Student: How can a nanobody grip a site that mixes exposed nonpolar side chains with charged ones? The target is a DUF2087 domain-containing protein from Microbacteriaceae.

Target: MTEESSISWRAVVAALANAEARRAYAHVVLGHDVADAPPKSVRQLERAGLIVADGDRFIADGSALRTLLRETAEESPQAGPERYLRRDGRVDRYPSKPDDRVELLGFIAAHVIAPDERLAEPELNERLLRFDEDTARLRRHLVDYGVLSRTPSGSEYALSPAGEFSPH

Starting nanobody: EVQLVESGGGLVQAGGSLRLSCVASGITLNKHIIAWYRQPPGNERDWVATIHRSAIMYADSVKGRFTVSRDNAKNTLYLQMNSLEPEDTATYYCWDFYTRIWGQGTLVTVSS

Structure prediction before any mutation:
């Protein structure tokens, strides 16, 4: 059972940037035989998903490209908490809108504490350091916005109960 | 009713690959923070990866081998697992941060 390769826009662009592969692709699109194409060019096109085997011929199937376009359009870089993070993953700025701030804080919490986990403050601070050198500020935000809460013992932190905050 | 259903687990030889799916109903995945966890036999659940919109984070133990992706049209989250090792043997769960709902899990067994 052969694992299906994921389609990558970089692989597609790389194949079409290669003059021999681009030429072979054009022949397949026009319904021509690629018997004269270099085997490595044919393999490159197939790995990129630009052509598929159909018996002893190749066809240029647009469905893989449509899937790639759909996936790219759905991954808007402007729509999530990463717009408030630096490239190293640290907080660049805290959002002014409460809903966006809760979204960012929730994302951070989901990374640093498991659903049933309880953390003492030193362990929590160590994990928060990845996101903000001022761990006390980040921890305060997490508590103030109801993302984390102190356990009944008062010595540990845990995720707040479901329903204490919502992106709605 | 919120429901998460994992699938795609099975038996695979070391060095092999598997792709897990998590199908959601009752929520829109791309608006939620979703995580993959795994529970090795006889051990506690370990965090694997978290996705929110286009932001993805991985545990150090799987970085470079596992890839999370999402198909919003199918409301499905995927975990592509490559270069599998026996230590990856576990039941894999998806989990929604906001509703705190777990899926039922899908078992992955990696044989040496």

Tutor: It must bury the greasy surfaces while leaving charges paired or in water. All structures and binding outcomes here are computed, not measured. Numbering is sequential, without antibody conventions. Mutated positions are the binder's, and the partners they touch are the target's. Each round builds on the reference, the best design so far.

Student: I33 rests on target G106 and F107, Y98 on F165 and P167. Does I33L+Y98Q diminish binding?

Tutor: Yes, in the prediction. No reliable pose emerges; glutamine may cover those rings poorly.

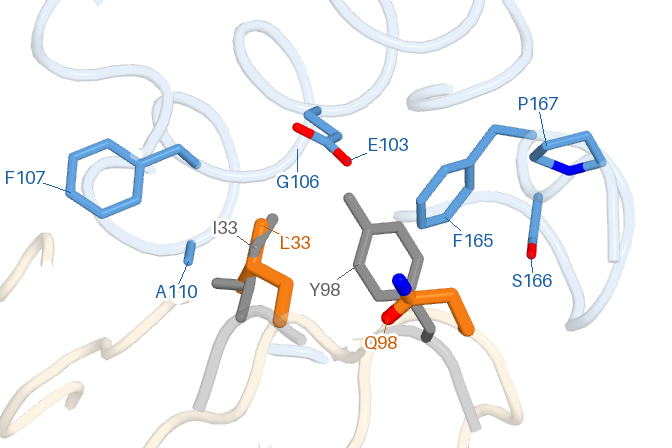
I33L+Y98Q near target F107, F165 and P167, with old side chains gray, new ones orange and target residues blue. Each close-up shows one of several predicted models, with close polar atoms joined by dashes; the discussion ignores those that don't recur across predictions.

Student: R53 pairs with target E103; F97 covers G106, A109, A110, L159 and F165. How does R53M+F97Q alter the interaction?

Tutor: Predicted binding weakens. The placement is uncertain, but losing both a salt bridge and a ring is plausibly costly.

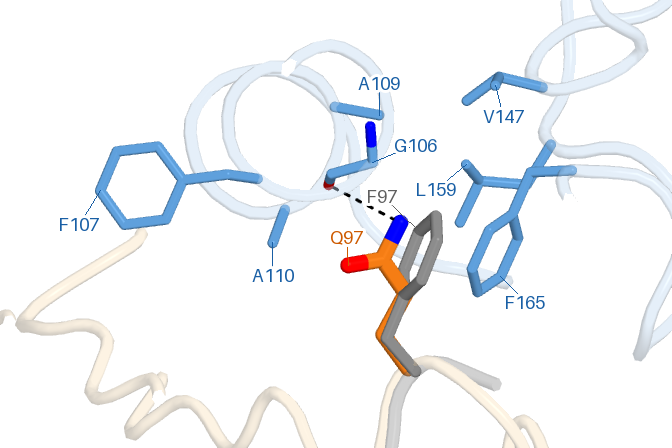
F97Q near target A110, L159 and F165.

Student: A55 touches target E82 and F107. After A55R+F97Y, which also changes that ring, does binding go down?

Tutor: It is predicted to. Without a dependable pose, neither mutation can be singled out.

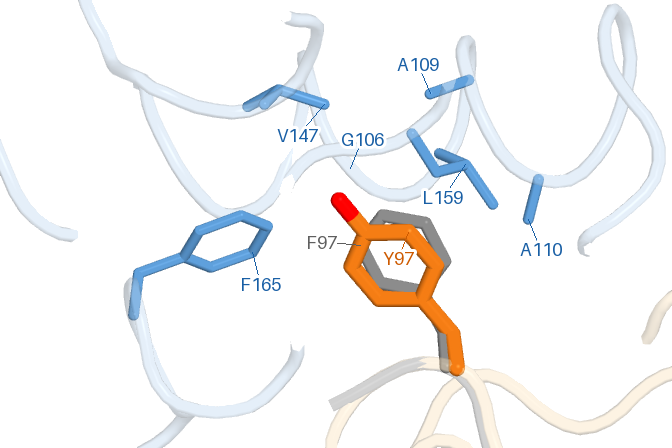
F97Y near target G106, L159 and F165.

Student: H52 hydrogen-bonds to target E103, Y98 meets F165, T99 grazes A162, and R100 bonds to S160's backbone. Is H52I+Y98L+T99Y+R100Y weaker?

Tutor: Yes, as modelled. No convincing complex forms, so the cause stays open.

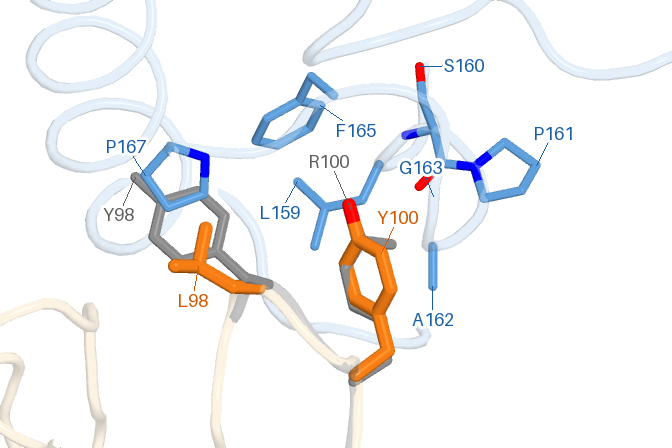
R100Y and Y98L, laid onto the reference pose, near target L159 and F165.

Student: N30 has no steady partner; A55 touches target E82 and F107. What does N30Y+A55L do?

Tutor: It enhances predicted binding and becomes the reference. Y30 lies against target E74 and E75, bonding to their backbones, while L55 keeps alanine's partners. Both probably bury more surface.

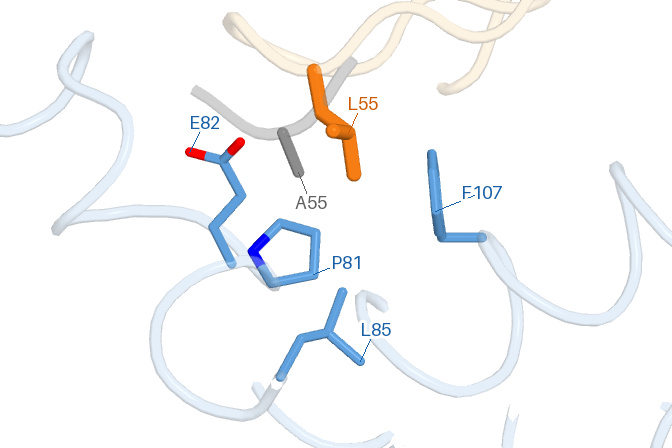
A55L near target E82 and F107.

Student: R53 engages target E74 and E103; Y98 covers F165 through P167. Does binding fall after R53G+Y98R?

Tutor: Yes, computed binding falls, with no trustworthy pose. Again a salt bridge and a ring disappear together.

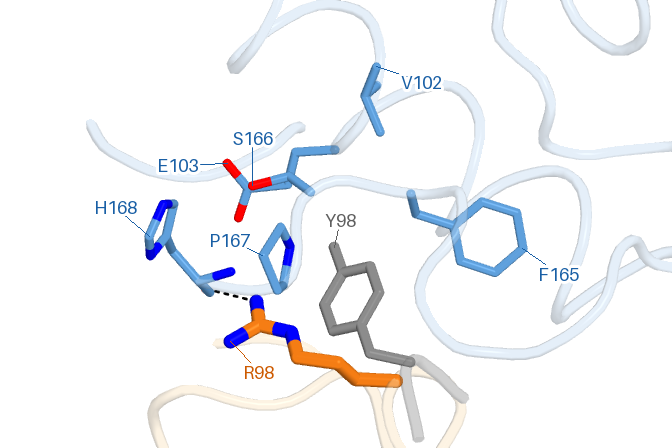
Y98R near target F165, S166 and P167.

Student: T28 lacks steady contacts, S54 brushes target E75 and E82, and R100 touches L159 and S160. Does T28D+S54T+R100P diminish binding?

Tutor: Greatly, by prediction. The pose is unresolved; proline might distort CDR3, the third binding loop.

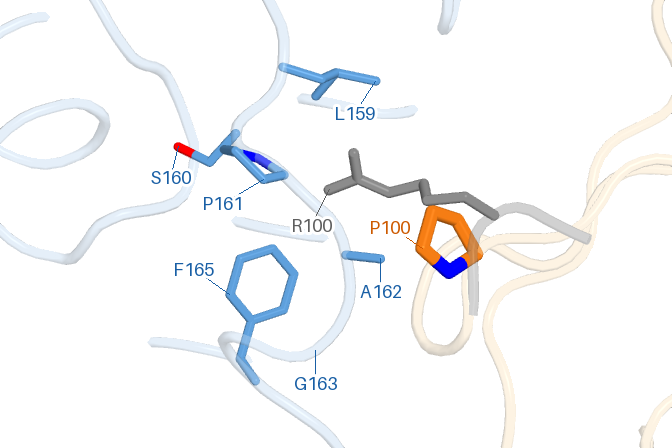
R100P near target L159, S160 and P161.

Student: H52 sits on target P81, E103 and F107, S54 skims E75, and F97 and R100 share L159. What follows from H52L+S54R+F97Y+R100F?

Tutor: Stronger predicted binding, so all four carry forward. L52 keeps histidine's partners, R54 bonds to target E75's backbone, Y97 retains only G106, and F100 covers L159 through P161. Nonpolar packing may help, though credit is shared. F97Y also appeared in a losing pair, so context matters.

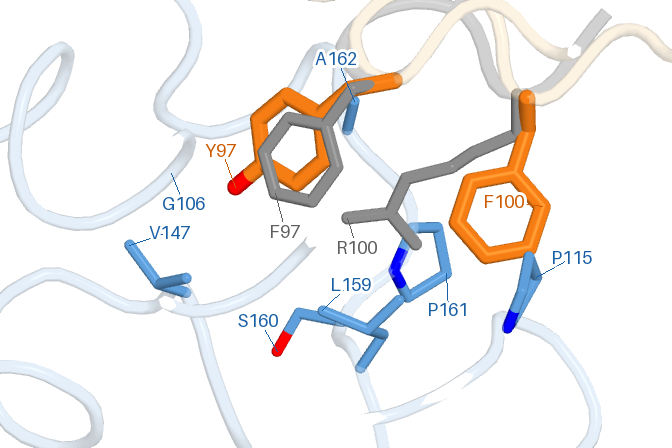
F97Y and R100F near target G106, L159 and P161.

Student: Y97 touches target G106, and Y98 touches S166 and P167. After Y97R+Y98W, does binding drop?

Tutor: It drops in the model. Yet R97 bonds to the backbones of target V147 and S160, and W98 spreads onto V102 and F165. These contacts don't explain the loss.

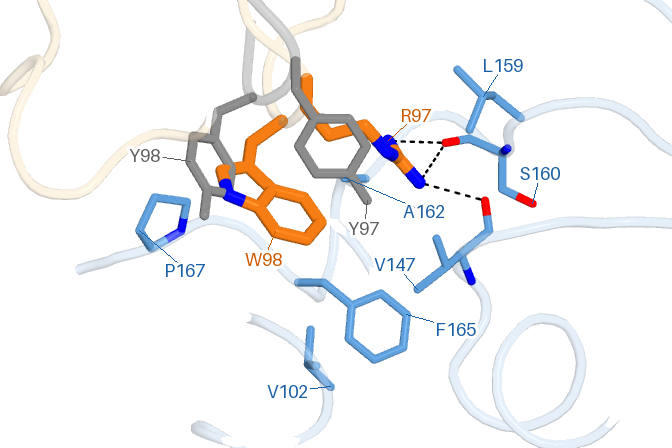
Y97R+Y98W near target V147, S160 and F165.

Student: R54 bonds to target E75's backbone; Y98 still meets S166 and P167. Is R54Y+Y98F weaker?

Tutor: Much weaker, the prediction says, with no settled pose. Arginine's hydrogen bond or tyrosine's hydroxyl could matter.

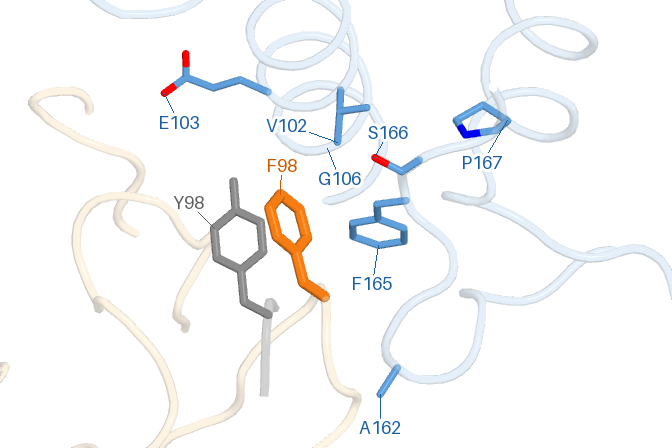
Y98F near target F165, S166 and P167.

Student: Neither T28 nor K31 has a steady partner. How does T28H+K31G affect binding?

Tutor: Predicted binding improves, making this the reference. H28 grazes target I7 and A64, G31 has no steady contact, and binder Y30 shifts toward T67 and E71. Glycine may let this loop, CDR1, resettle.

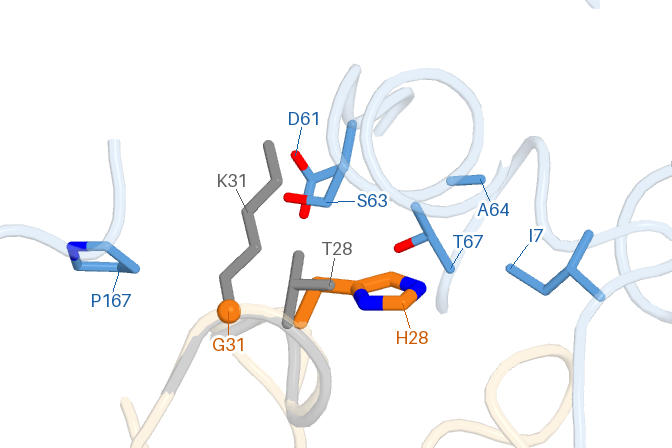
T28H+K31G near target I7, A64 and T67, with the old binder laid onto the new pose.

Student: G26 skims target A53 and D54; I34 and T99 lack steady contacts. Does binding go down after G26S+I34M+T99S?

Tutor: No, it is predicted to rise, and all three are kept. S26 bonds backbone to backbone with target A53 and also to D54, while binder Y30 gains I7, A64 and L68. M34 and S99 have no steady partners, so any effect is probably indirect.

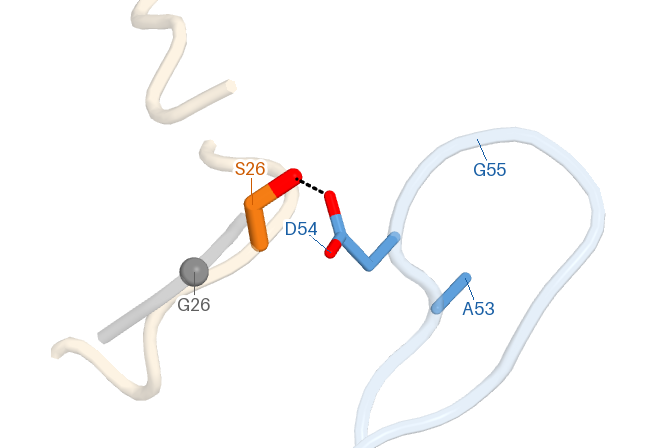
G26S near target A53, D54 and G55.

Student: R53 bridges target E74 and E103 beside R70; Y97 meets G106 and F165. Does R53Y+Y97R diminish binding?

Tutor: Sharply, as computed. No credible pose remains, and tyrosine cannot replace those salt bridges.

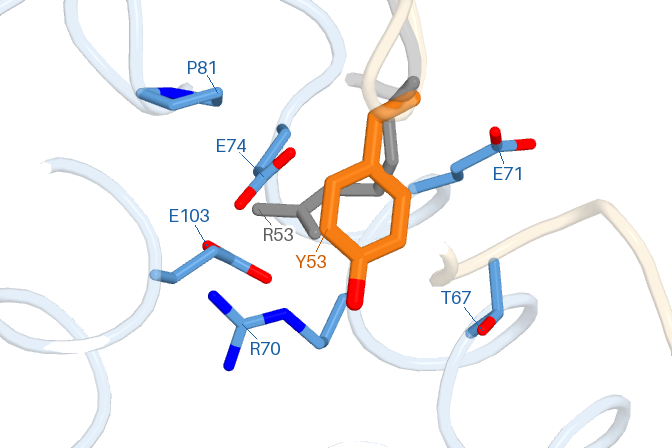
R53Y, laid onto the reference pose, near target R70, E74 and E103.

Student: S26 bonds to target A53 and D54, L52 covers F107, R53 bridges both glutamates, and R54 bonds to E74's backbone. What does S26T+L52V+R53K+R54Y do?

Tutor: It greatly weakens predicted binding. The pose shifts: T26 loses hold, V52 keeps leucine's partners, K53 pairs only with target E103, and Y54 merely brushes E75. Keeping the charge may not preserve arginine's bonding network.

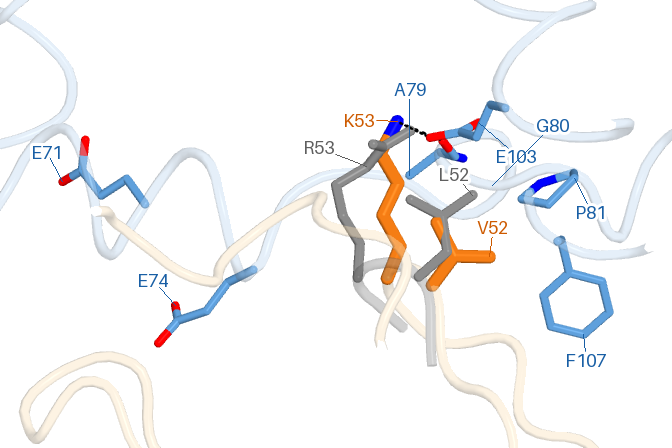
R53K and L52V near target E74, E103 and F107.

Student: H28 rests on target G49, I51, V52 and A64. Binder I51 grazes F107, Y98 meets P167, and F100 covers P115 and L159 through P161. Does binding fall after H28N+I51R+Y98F+F100M?

Tutor: Yes, in the model. R51 pairs with target E4, but N28 and F98 lose steady contact, M100 keeps only L159, and binder S26 lets go. The lost packing probably outweighs one salt bridge.

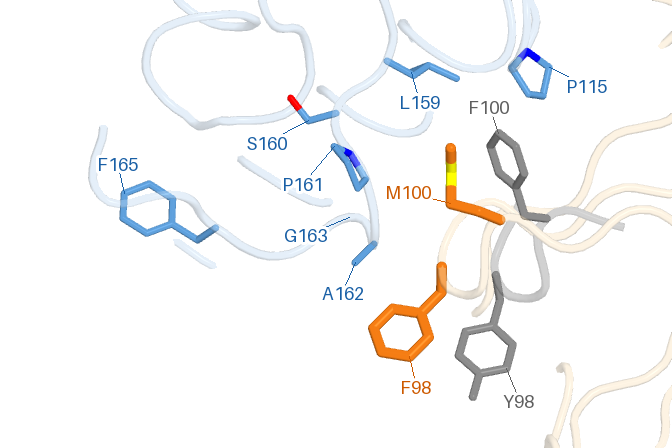
F100M and Y98F near target L159, P161 and F165.

Student: S26 holds target A53 and D54; L55 covers P81, E82, L85 and F107. Is S26E+L55M weaker?

Tutor: Far weaker, by prediction. M55 keeps those partners, but E26 disengages and binder H28 loses packing. Target D54 may repel the glutamate.

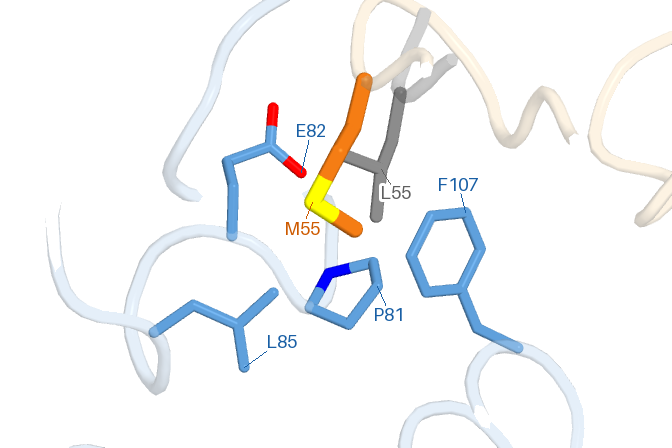
L55M near target P81, L85 and F107.

Student: With S26 bonded there and Y97 on target G106 and F165, how does S26D+Y97H alter things?

Tutor: Predicted binding drops steeply. The pose is unreliable, though another acid near target D54 could be unwelcome.

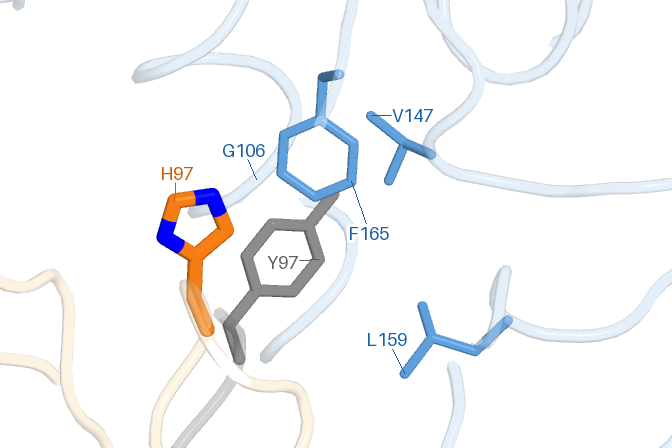
Y97H near target G106, L159 and F165.

Student: M57 touches target G89, F107 and F131. After S26F+M57D, which also replaces that bonded serine, does binding go down?

Tutor: No, it stays about level in the prediction, and the reference stands. F26 has no steady contact, while D57 keeps target F107, bonds to H111 and pairs with R130. Gains and losses may cancel.

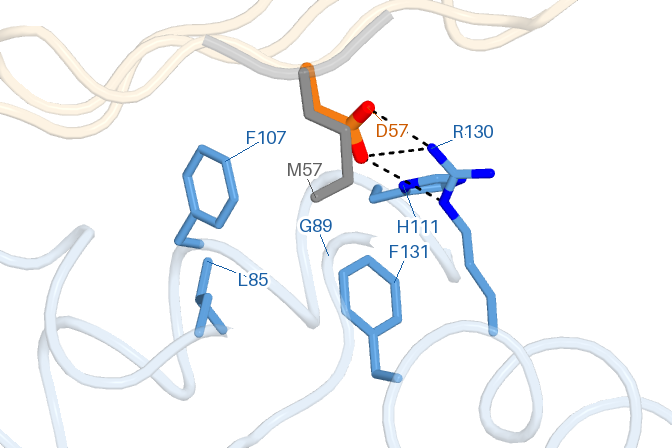
M57D near target F107, H111 and R130.

Student: Which design is best overall?

Tutor: The one completed by G26S+I34M+T99S, with a confidently modelled interface and far better predicted binding than the start.

Final nanobody: EVQLVESGGGLVQAGGSLRLSCVASSIHLYGHIMAWYRQPPGNERDWVATILRRLIMYADSVKGRFTVSRDNAKNTLYLQMNSLEPEDTATYYCWDYYSFIWGQGTLVTVSS

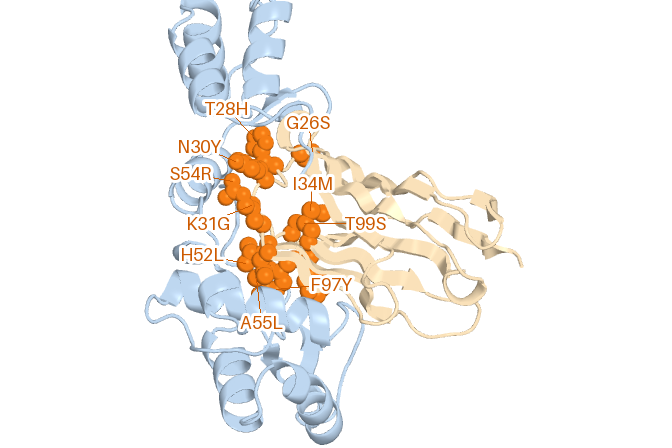
The final complex, target pale blue and binder pale orange, with side chains changed from the start as orange spheres.

Student: What does this target want from a binder?

Tutor: The predictions favor nonpolar side chains around target F107, from binder I33, L52, L55 and M57, though aspartate at 57 may be tolerated. They favor aromatic W95, Y97, Y98 and F100 across target P115, L159, F165 and P167, and binder R53 between target E74 and E103, with R54 alongside. In CDR1, they favor a small hydrogen-bonding serine at 26, with H28 and Y30 packing around target A64.

They suggest avoiding acids at 26, tyrosine at 54, and glutamine, arginine or histidine at 97. Every variant replacing R53 or Y98 also fares worse. Since mutations always come in groups, each preference remains an inference.